Side-chain requirements of a nanobody interface with a MucBP domain-containing protein

The target was a MucBP domain-containing protein from Fructilactobacillus, possibly a single domain of it: MGPRQRVTASQTIIVHYQDTDGKAIEGLSDKQITGEVGDPYVIDTPDDVPGYKYQKSTIPLQGTFTADQSAVVTYQKNQ

The starting binder was a nanobody (VHH): QVQLVESGGGLVQAGGSLRLSCAASGRTSSINAMGWFRQAQGKEREFVATIVLRVDYTYYTNSVKGRFTISRDDATNTVYLQMNSLKPEDTAIYYCAAILAGTASALRDEDSYYYWGQGTQVTVSS

This is the structural model for those sequences.
């Protein structure tokens, strides 16, 4: 029998990328990342998304896992 | 496509120092973080340290804090791991790895790292 069966006492962040109207952004799909409490994460905000620029995020773009949560990363359409 | 090439490994006595280098070439704008993992014989590969390139953030596993320092030279697309106060338990193959730009990543998780070097051996003798 291997030494460990439980691997995933871990927390999940689901990252939703959307425009200011809450609509999906072509070419920038949602992400899911998993880590143990206290582990560091980073959410990249690419600046080469055609027709858009980064506006804001509902959680810090760099931080540590604390609990299951969602992040909403908003991009603004260029005029 | 990015290639990562490690250098600087070798044999060193306990208490000594080595500096590892990881040179990135190719489409280096496609990476957001570079870090180091290591694998001792008979053990799983483990996270050592990482530096996030877009922000000024570094993170170290506990066993190397205060002894290892990760740094970067953007002009040469190179990341360094300065290893001081080396111990026999630091003996391992050290791998450079990189996280793609445009992702969200758990920095300790090797599955977050897309590009990998071939590794460089570090041996610390007593």
């Amino acid at each position: 029998m291997g030494p460990r069966q439980r691997v995933t006492a871990s927390q999940t962040i689901i990252v939703h990328y959307q425009d200011t109207d809450g609509k999906a952004i072509e070419g920038l799909s949602d992400k899911q990342i998993t880590g143990e409490v206290g582990d560091p994460y980073v959410i990249d905000t690419p600046d080469d998304v055609p027709g858009y620029k980064y506006q804001k995020s509902t959680i810090p773009l760099q931080g540590t896992f604390t609990a299951d949560q969602s992040a909403v990363v908003t991009y603004q359409k260029n005029q | 496509q990015v290639q990562l090439v490690e250098s600087g490994g070798g044999l060193v006595q306990a208490g000594g120092s080595l500096r590892l280098s990881c040179a990135a070439s190719g489409r280096t704008s496609s990476i957001n973080a570079m870090g180091w993992f290591r694998q001792a014989q008979g053990k799983e590969r483990e996270f050592v340290a990482t530096i996030v390139l877009r922000v000024d953030y570094t993170y170290y596993t506990n066993s190397v804090k205060g002894r290892f320092t990760i740094s970067r030279d953007d002009a040469t697309n190179t990341v360094y791991l300065q290893m001081n106060s080396l111990k026999p338990e630091d003996t391992a193959i050290y791998y450079c790895a990189a996280i793609l730009a445009g992702t969200a990543s758990a920095l300790r998780d090797e599955d977050s790292y897309y590009y990998w070097g071939q590794g460089t051996q570090v041996t610390v003798s007593s």

Residues are numbered sequentially along each chain, without an antibody numbering scheme. All structures and all effects on binding described here came from computation, not from experiment.

The site centred on the target strand running through Pro40, Tyr41, Val42 and Ile43, and on the loop that follows from Asp44. The binder's CDR3 lay along it, with Thr103, Ser105 and Leu107 forming backbone-to-backbone hydrogen bonds to target Asp44, Val42 and Pro40, respectively. Between them, Ala104 and Ala106 rested against neighbouring parts of the target. From CDR2, Arg54 formed a salt bridge with target Asp44, while Tyr57 and Tyr59 lay against target Pro40. Each variant was made from, and compared with, the best design up to that point, termed the parent.

The predicted affinity of the T103R variant, set against the parent, came out behind. This CDR3 position kept its backbone hydrogen bond to target Asp44, and the arginine added no contact. A long cationic side chain may have been poorly suited to the vicinity of target Lys31.

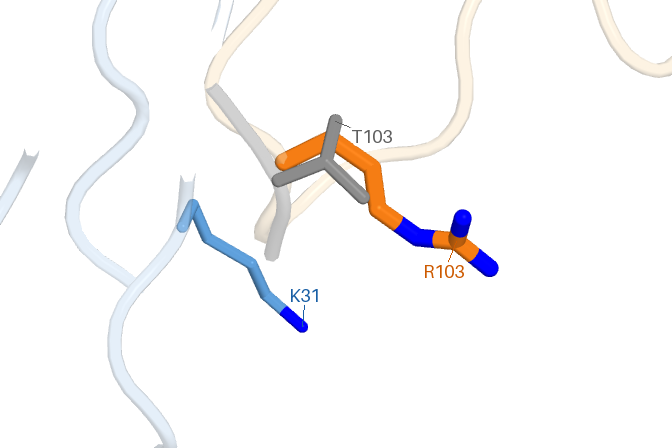
T103R near target Lys31, with the old side chain in gray, the new one in orange and target residues in blue. Dashes in these pictures mark polar contacts in a single prediction; the description keeps to bonds found in a majority of the models.

The CDR3 mutation A106F was predicted to weaken binding greatly. The alanine had rested against target Phe65, whereas the variant could not be placed on the target with confidence. The space that held a methyl group was probably too small for an aromatic ring.

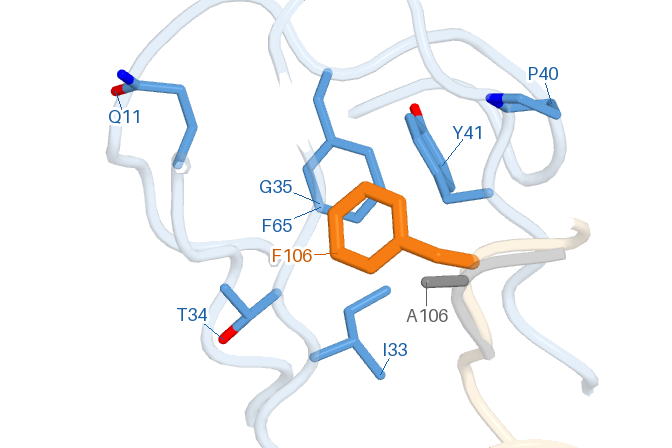
A106F laid onto the parent's pose, among target residues including Ile33, Thr34, Tyr41 and Phe65.

For G102T, predicted binding was lower. The CDR3 glycine had made a hydrogen bond involving the backbone with target Asp44, but threonine only grazed that residue. Branching at the β-carbon may have disfavoured the loop conformation that the bond required.

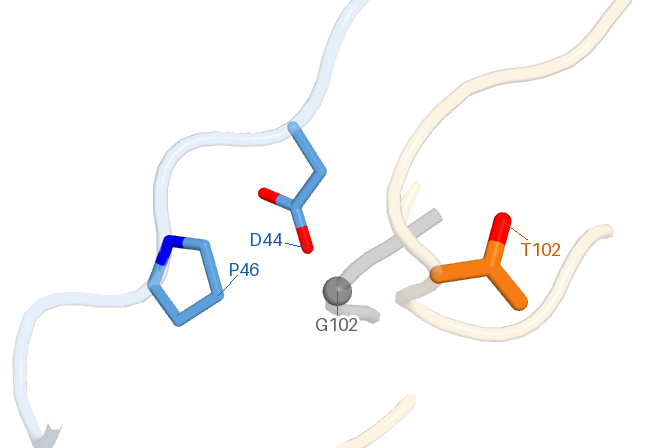
G102T beside target Asp44 and Pro46.

The computed affinity of the G102N variant exceeded that of the parent. Asparagine preserved the hydrogen bond to target Asp44 and added contact with target Pro46. It adopts glycine-like backbone conformations more readily than threonine does, which may explain how it added surface without disrupting the bond. This variant became the parent.

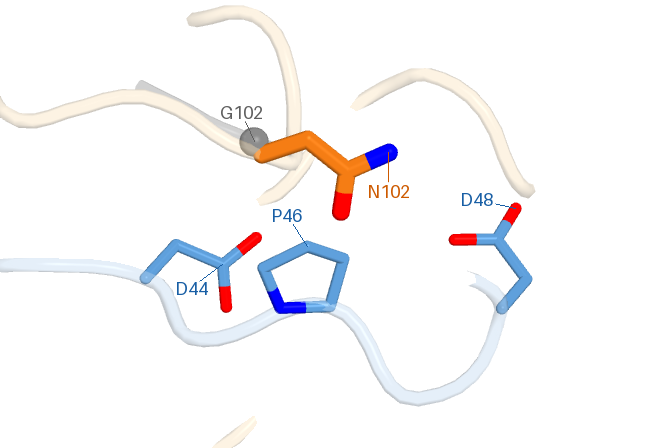
G102N with target Asp44, Pro46 and Asp48.

In CDR2, Y59M was predicted to weaken binding severely. The tyrosine had lain against target Pro40, and with methionine no reliable complex emerged. Aromatic rings stack well on proline, and a flexible side chain presumably could not offer the same flat surface.

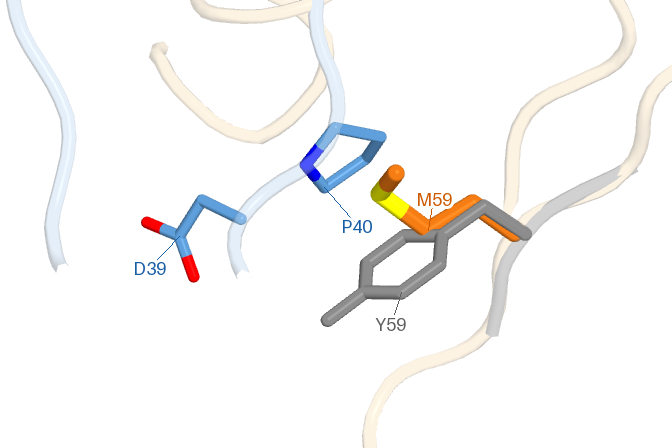
Y59M superimposed on the parent's pose, near target Asp39 and Pro40.

For S105N, modelled binding was far lower. The serine, in the middle of the paired CDR3 segment, had shared a backbone hydrogen bond with target Val42. The variant had no dependable pose, suggesting that a larger side chain did not fit where the two backbones met.

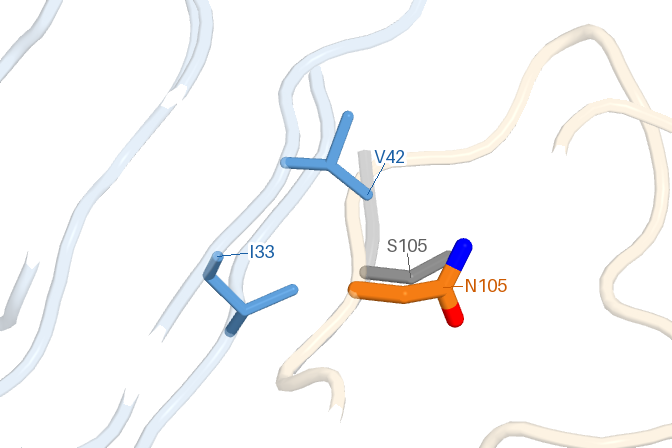
S105N with target Ile33 and Val42.

The predicted affinity of the R54K/R108L variant came out about even with the parent's. In the parent, CDR2 Arg54 bridged to target Asp44 and Asp47 and hydrogen-bonded to the Thr45 backbone; lysine retained these interactions except that with Asp47. In CDR3, Leu108 still lay against target Asp39 and Pro40 but lacked the arginine's salt bridge to Asp39. Binder Val52 gained contact with target Val42. The lost charge pairs were apparently dispensable or compensated, and the parent was retained.

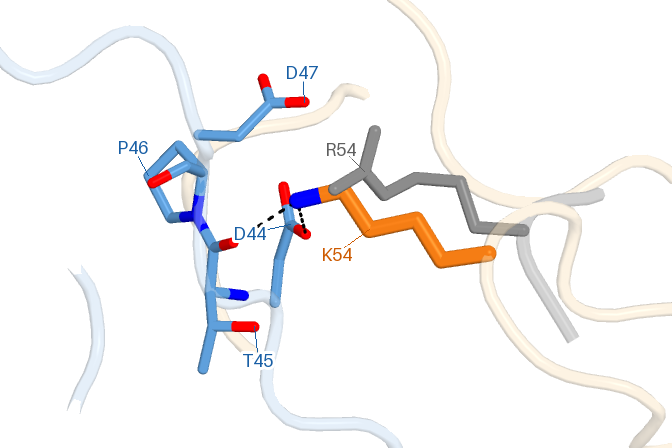
R54K beside target Asp44, Thr45, Pro46 and Asp47.

Together, R54G and L107I were predicted to weaken binding substantially. Gly54 made no persistent contact with the target's acidic loop, whereas Ile107 reproduced the leucine's backbone bond and its packing on target Pro40, Tyr41 and Val42. Binder Arg108 also lost its packing against target Asp39, while Val52 gained contact with target Val42. Removal of the charge at position 54 seemed the likelier cause, although the mutations were not separated.

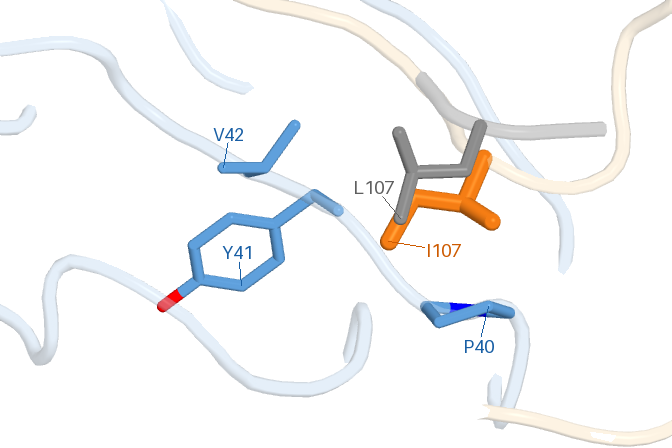
L107I against target Pro40, Tyr41 and Val42.

For Y59F with S105T, computed binding was much lower. No credible pose remained to show the former contacts with target Pro40 and Val42. Loss of the tyrosine hydroxyl, the added methyl group at position 105, or both could have been responsible.

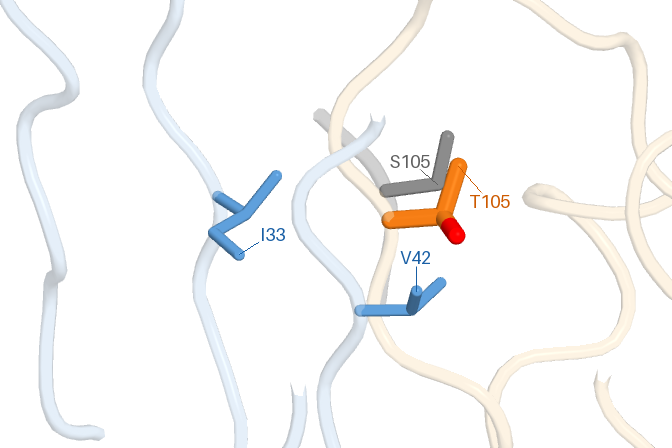
S105T with target Ile33 and Val42.

The predicted affinity of the T103V variant fell far behind the parent's. The backbone bond to target Asp44 persisted, although binder Arg54 no longer packed against that residue. Valine resembles threonine in shape but lacks its hydroxyl, so a small polar group may matter here; the contacts alone did not explain so large a loss.

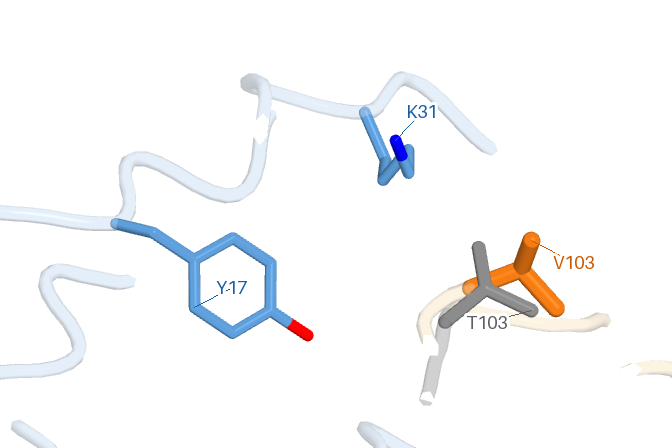
T103V near target Tyr17 and Lys31.

Within CDR3, S105L was predicted to weaken binding sharply. In place of the serine's backbone pairing with target Val42, there was no trustworthy pose. Polar asparagine and nonpolar leucine had now fared alike, pointing to size as the constraint.

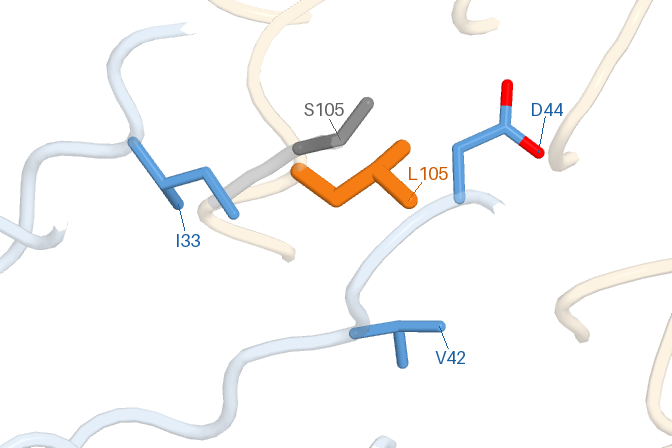
S105L with target Ile33, Val42 and Asp44.

For A101R with S105A, predicted binding was higher. In CDR3, Ala101 had scarcely reached target Asp44, but arginine packed against it, formed a salt bridge and hydrogen-bonded to the target Thr45 backbone, while binder Arg54 ceased packing on Asp44. Ala105 kept the backbone bond to target Val42. Both a cation beside the acidic loop and a small nonpolar group at position 105 were plausible contributors, but neither was tested alone. Both mutations were carried forward into the new parent.

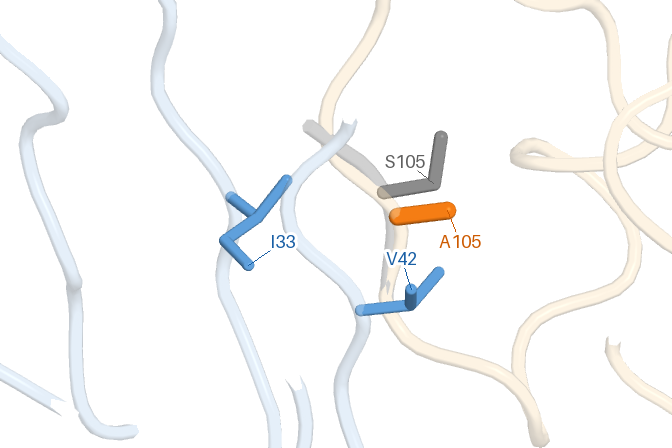
S105A with target Ile33 and Val42.

The computed affinity of the A104V/A106S variant was roughly level with the parent's. Val104 kept the alanine's contacts with target Lys31, Ile33 and Ile43 and also reached Val15 and Gln32, while Ser106 remained against target Phe65. Binder Asn102 gained a hydrogen bond to target Lys31, but Arg54 lost its salt bridge to target Asp47. Modest enlargement thus appeared to be tolerated without net benefit, and the parent stayed unchanged.

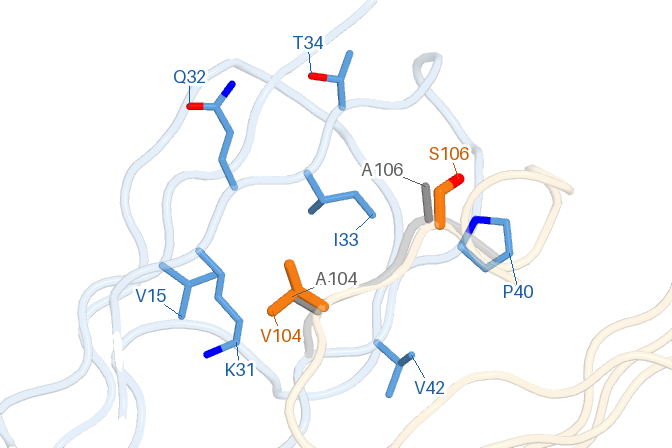
A104V and A106S among target residues including Val15, Lys31, Gln32, Ile33 and Thr34.

The combination of R54K and A105G was predicted to weaken binding greatly. Arg54 had bridged to target Asp47, whereas lysine only brushed the acidic loop. Gly105 retained the backbone bond to target Val42. Since R54K had been tolerated in a different background, added flexibility or the lost methyl group at position 105 was a reasonable suspect, though the weakened contacts at position 54 could also have contributed.

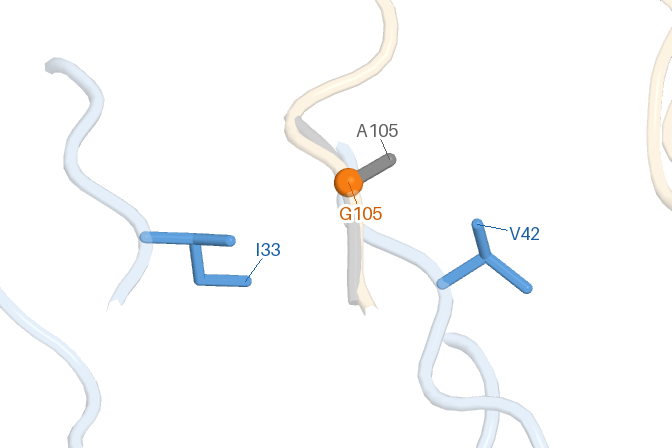
A105G with target Ile33 and Val42.

For A104F, modelled binding was far lower. The alanine had fitted against target Lys31, Ile33 and Ile43, but the variant gave no reliable complex. A recess that admitted valine was probably too shallow for a phenyl ring.

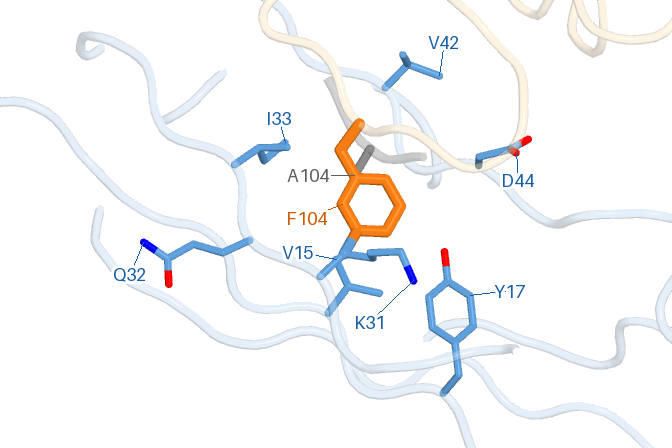
A104F among target residues including Val15, Tyr17, Lys31 and Ile33.

The predicted affinity of the Y59F/L107F variant came out far behind the parent's. Both original residues had touched target Pro40, with Leu107 also bonding to its backbone and packing on Tyr41 and Val42; the variant could not be positioned confidently. Crowding at position 107 was possible, but Y59F had appeared in another poorly scoring pair and was never examined alone.

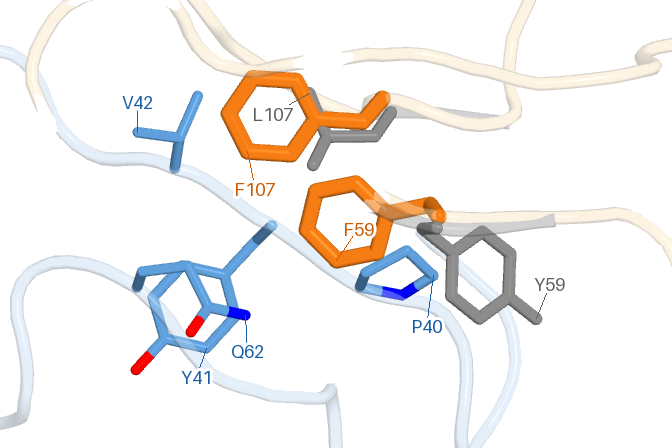
L107F and Y59F laid onto the parent's pose, with target Pro40, Tyr41, Val42 and Gln62.

In CDR3, A106N was predicted to strengthen binding. Asparagine kept the alanine's contact with target Phe65, packed against Asp39, and hydrogen-bonded to both Asp39 and the Thr34 backbone. Binder Asn102 gained a hydrogen bond to target Lys31, while Leu107 lost contact with target Tyr41. The amide evidently could reach polar partners that alanine and serine did not, without the bulk of phenylalanine. This mutation was kept.

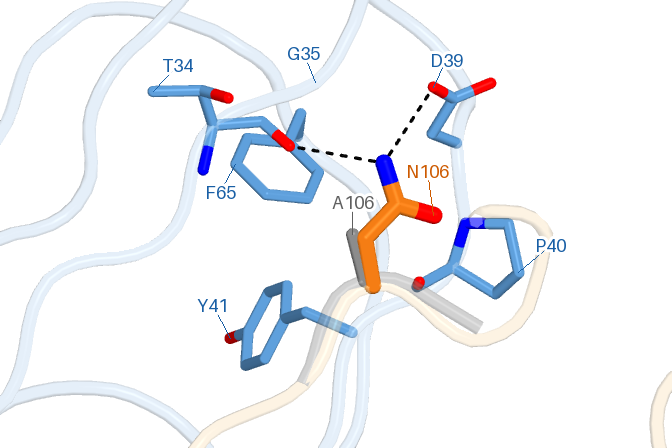
A106N among target residues including Thr34, Asp39 and Phe65.

That variant was the best design overall. It carried A101R, G102N, S105A and A106N, had a confidently modelled interface, and was predicted to bind far better than the starting nanobody.

Its sequence was: QVQLVESGGGLVQAGGSLRLSCAASGRTSSINAMGWFRQAQGKEREFVATIVLRVDYTYYTNSVKGRFTISRDDATNTVYLQMNSLKPEDTAIYYCAAILRNTAANLRDEDSYYYWGQGTQVTVSS

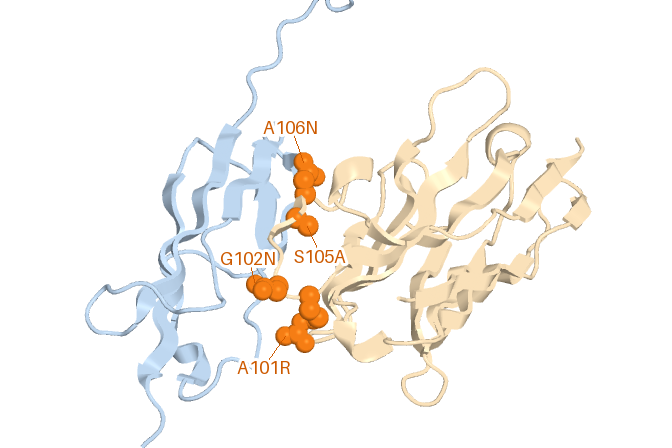
The final complex, with the target in pale blue, the binder in pale orange and side chains that differ from the start as orange spheres.

Taken together, the predictions favoured a CDR3 that paired its backbone with target Asp44, Val42 and Pro40 through positions 103, 105 and 107. Along this segment they favoured compact side chains: threonine at 103, alanine or possibly valine at 104, and alanine or serine at 105, with leucine retained at 107. Around it they favoured tyrosine at 59 against target Pro40, a positive charge facing target Asp44, supplied finally by Arg101, and asparagines at 102 and 106, which hydrogen-bonded to target Lys31 and Asp44 at one end and to Thr34 and Asp39 at the other.

The predictions disfavoured phenylalanine at 104 or 106, asparagine or leucine at 105, threonine at 102, arginine or valine at 103, and methionine at 59. Glycine at 54 or 105, threonine at 105, phenylalanine at 59, and isoleucine or phenylalanine at 107 appeared only in unfavourable pairs, and so warranted caution without being individually ruled out.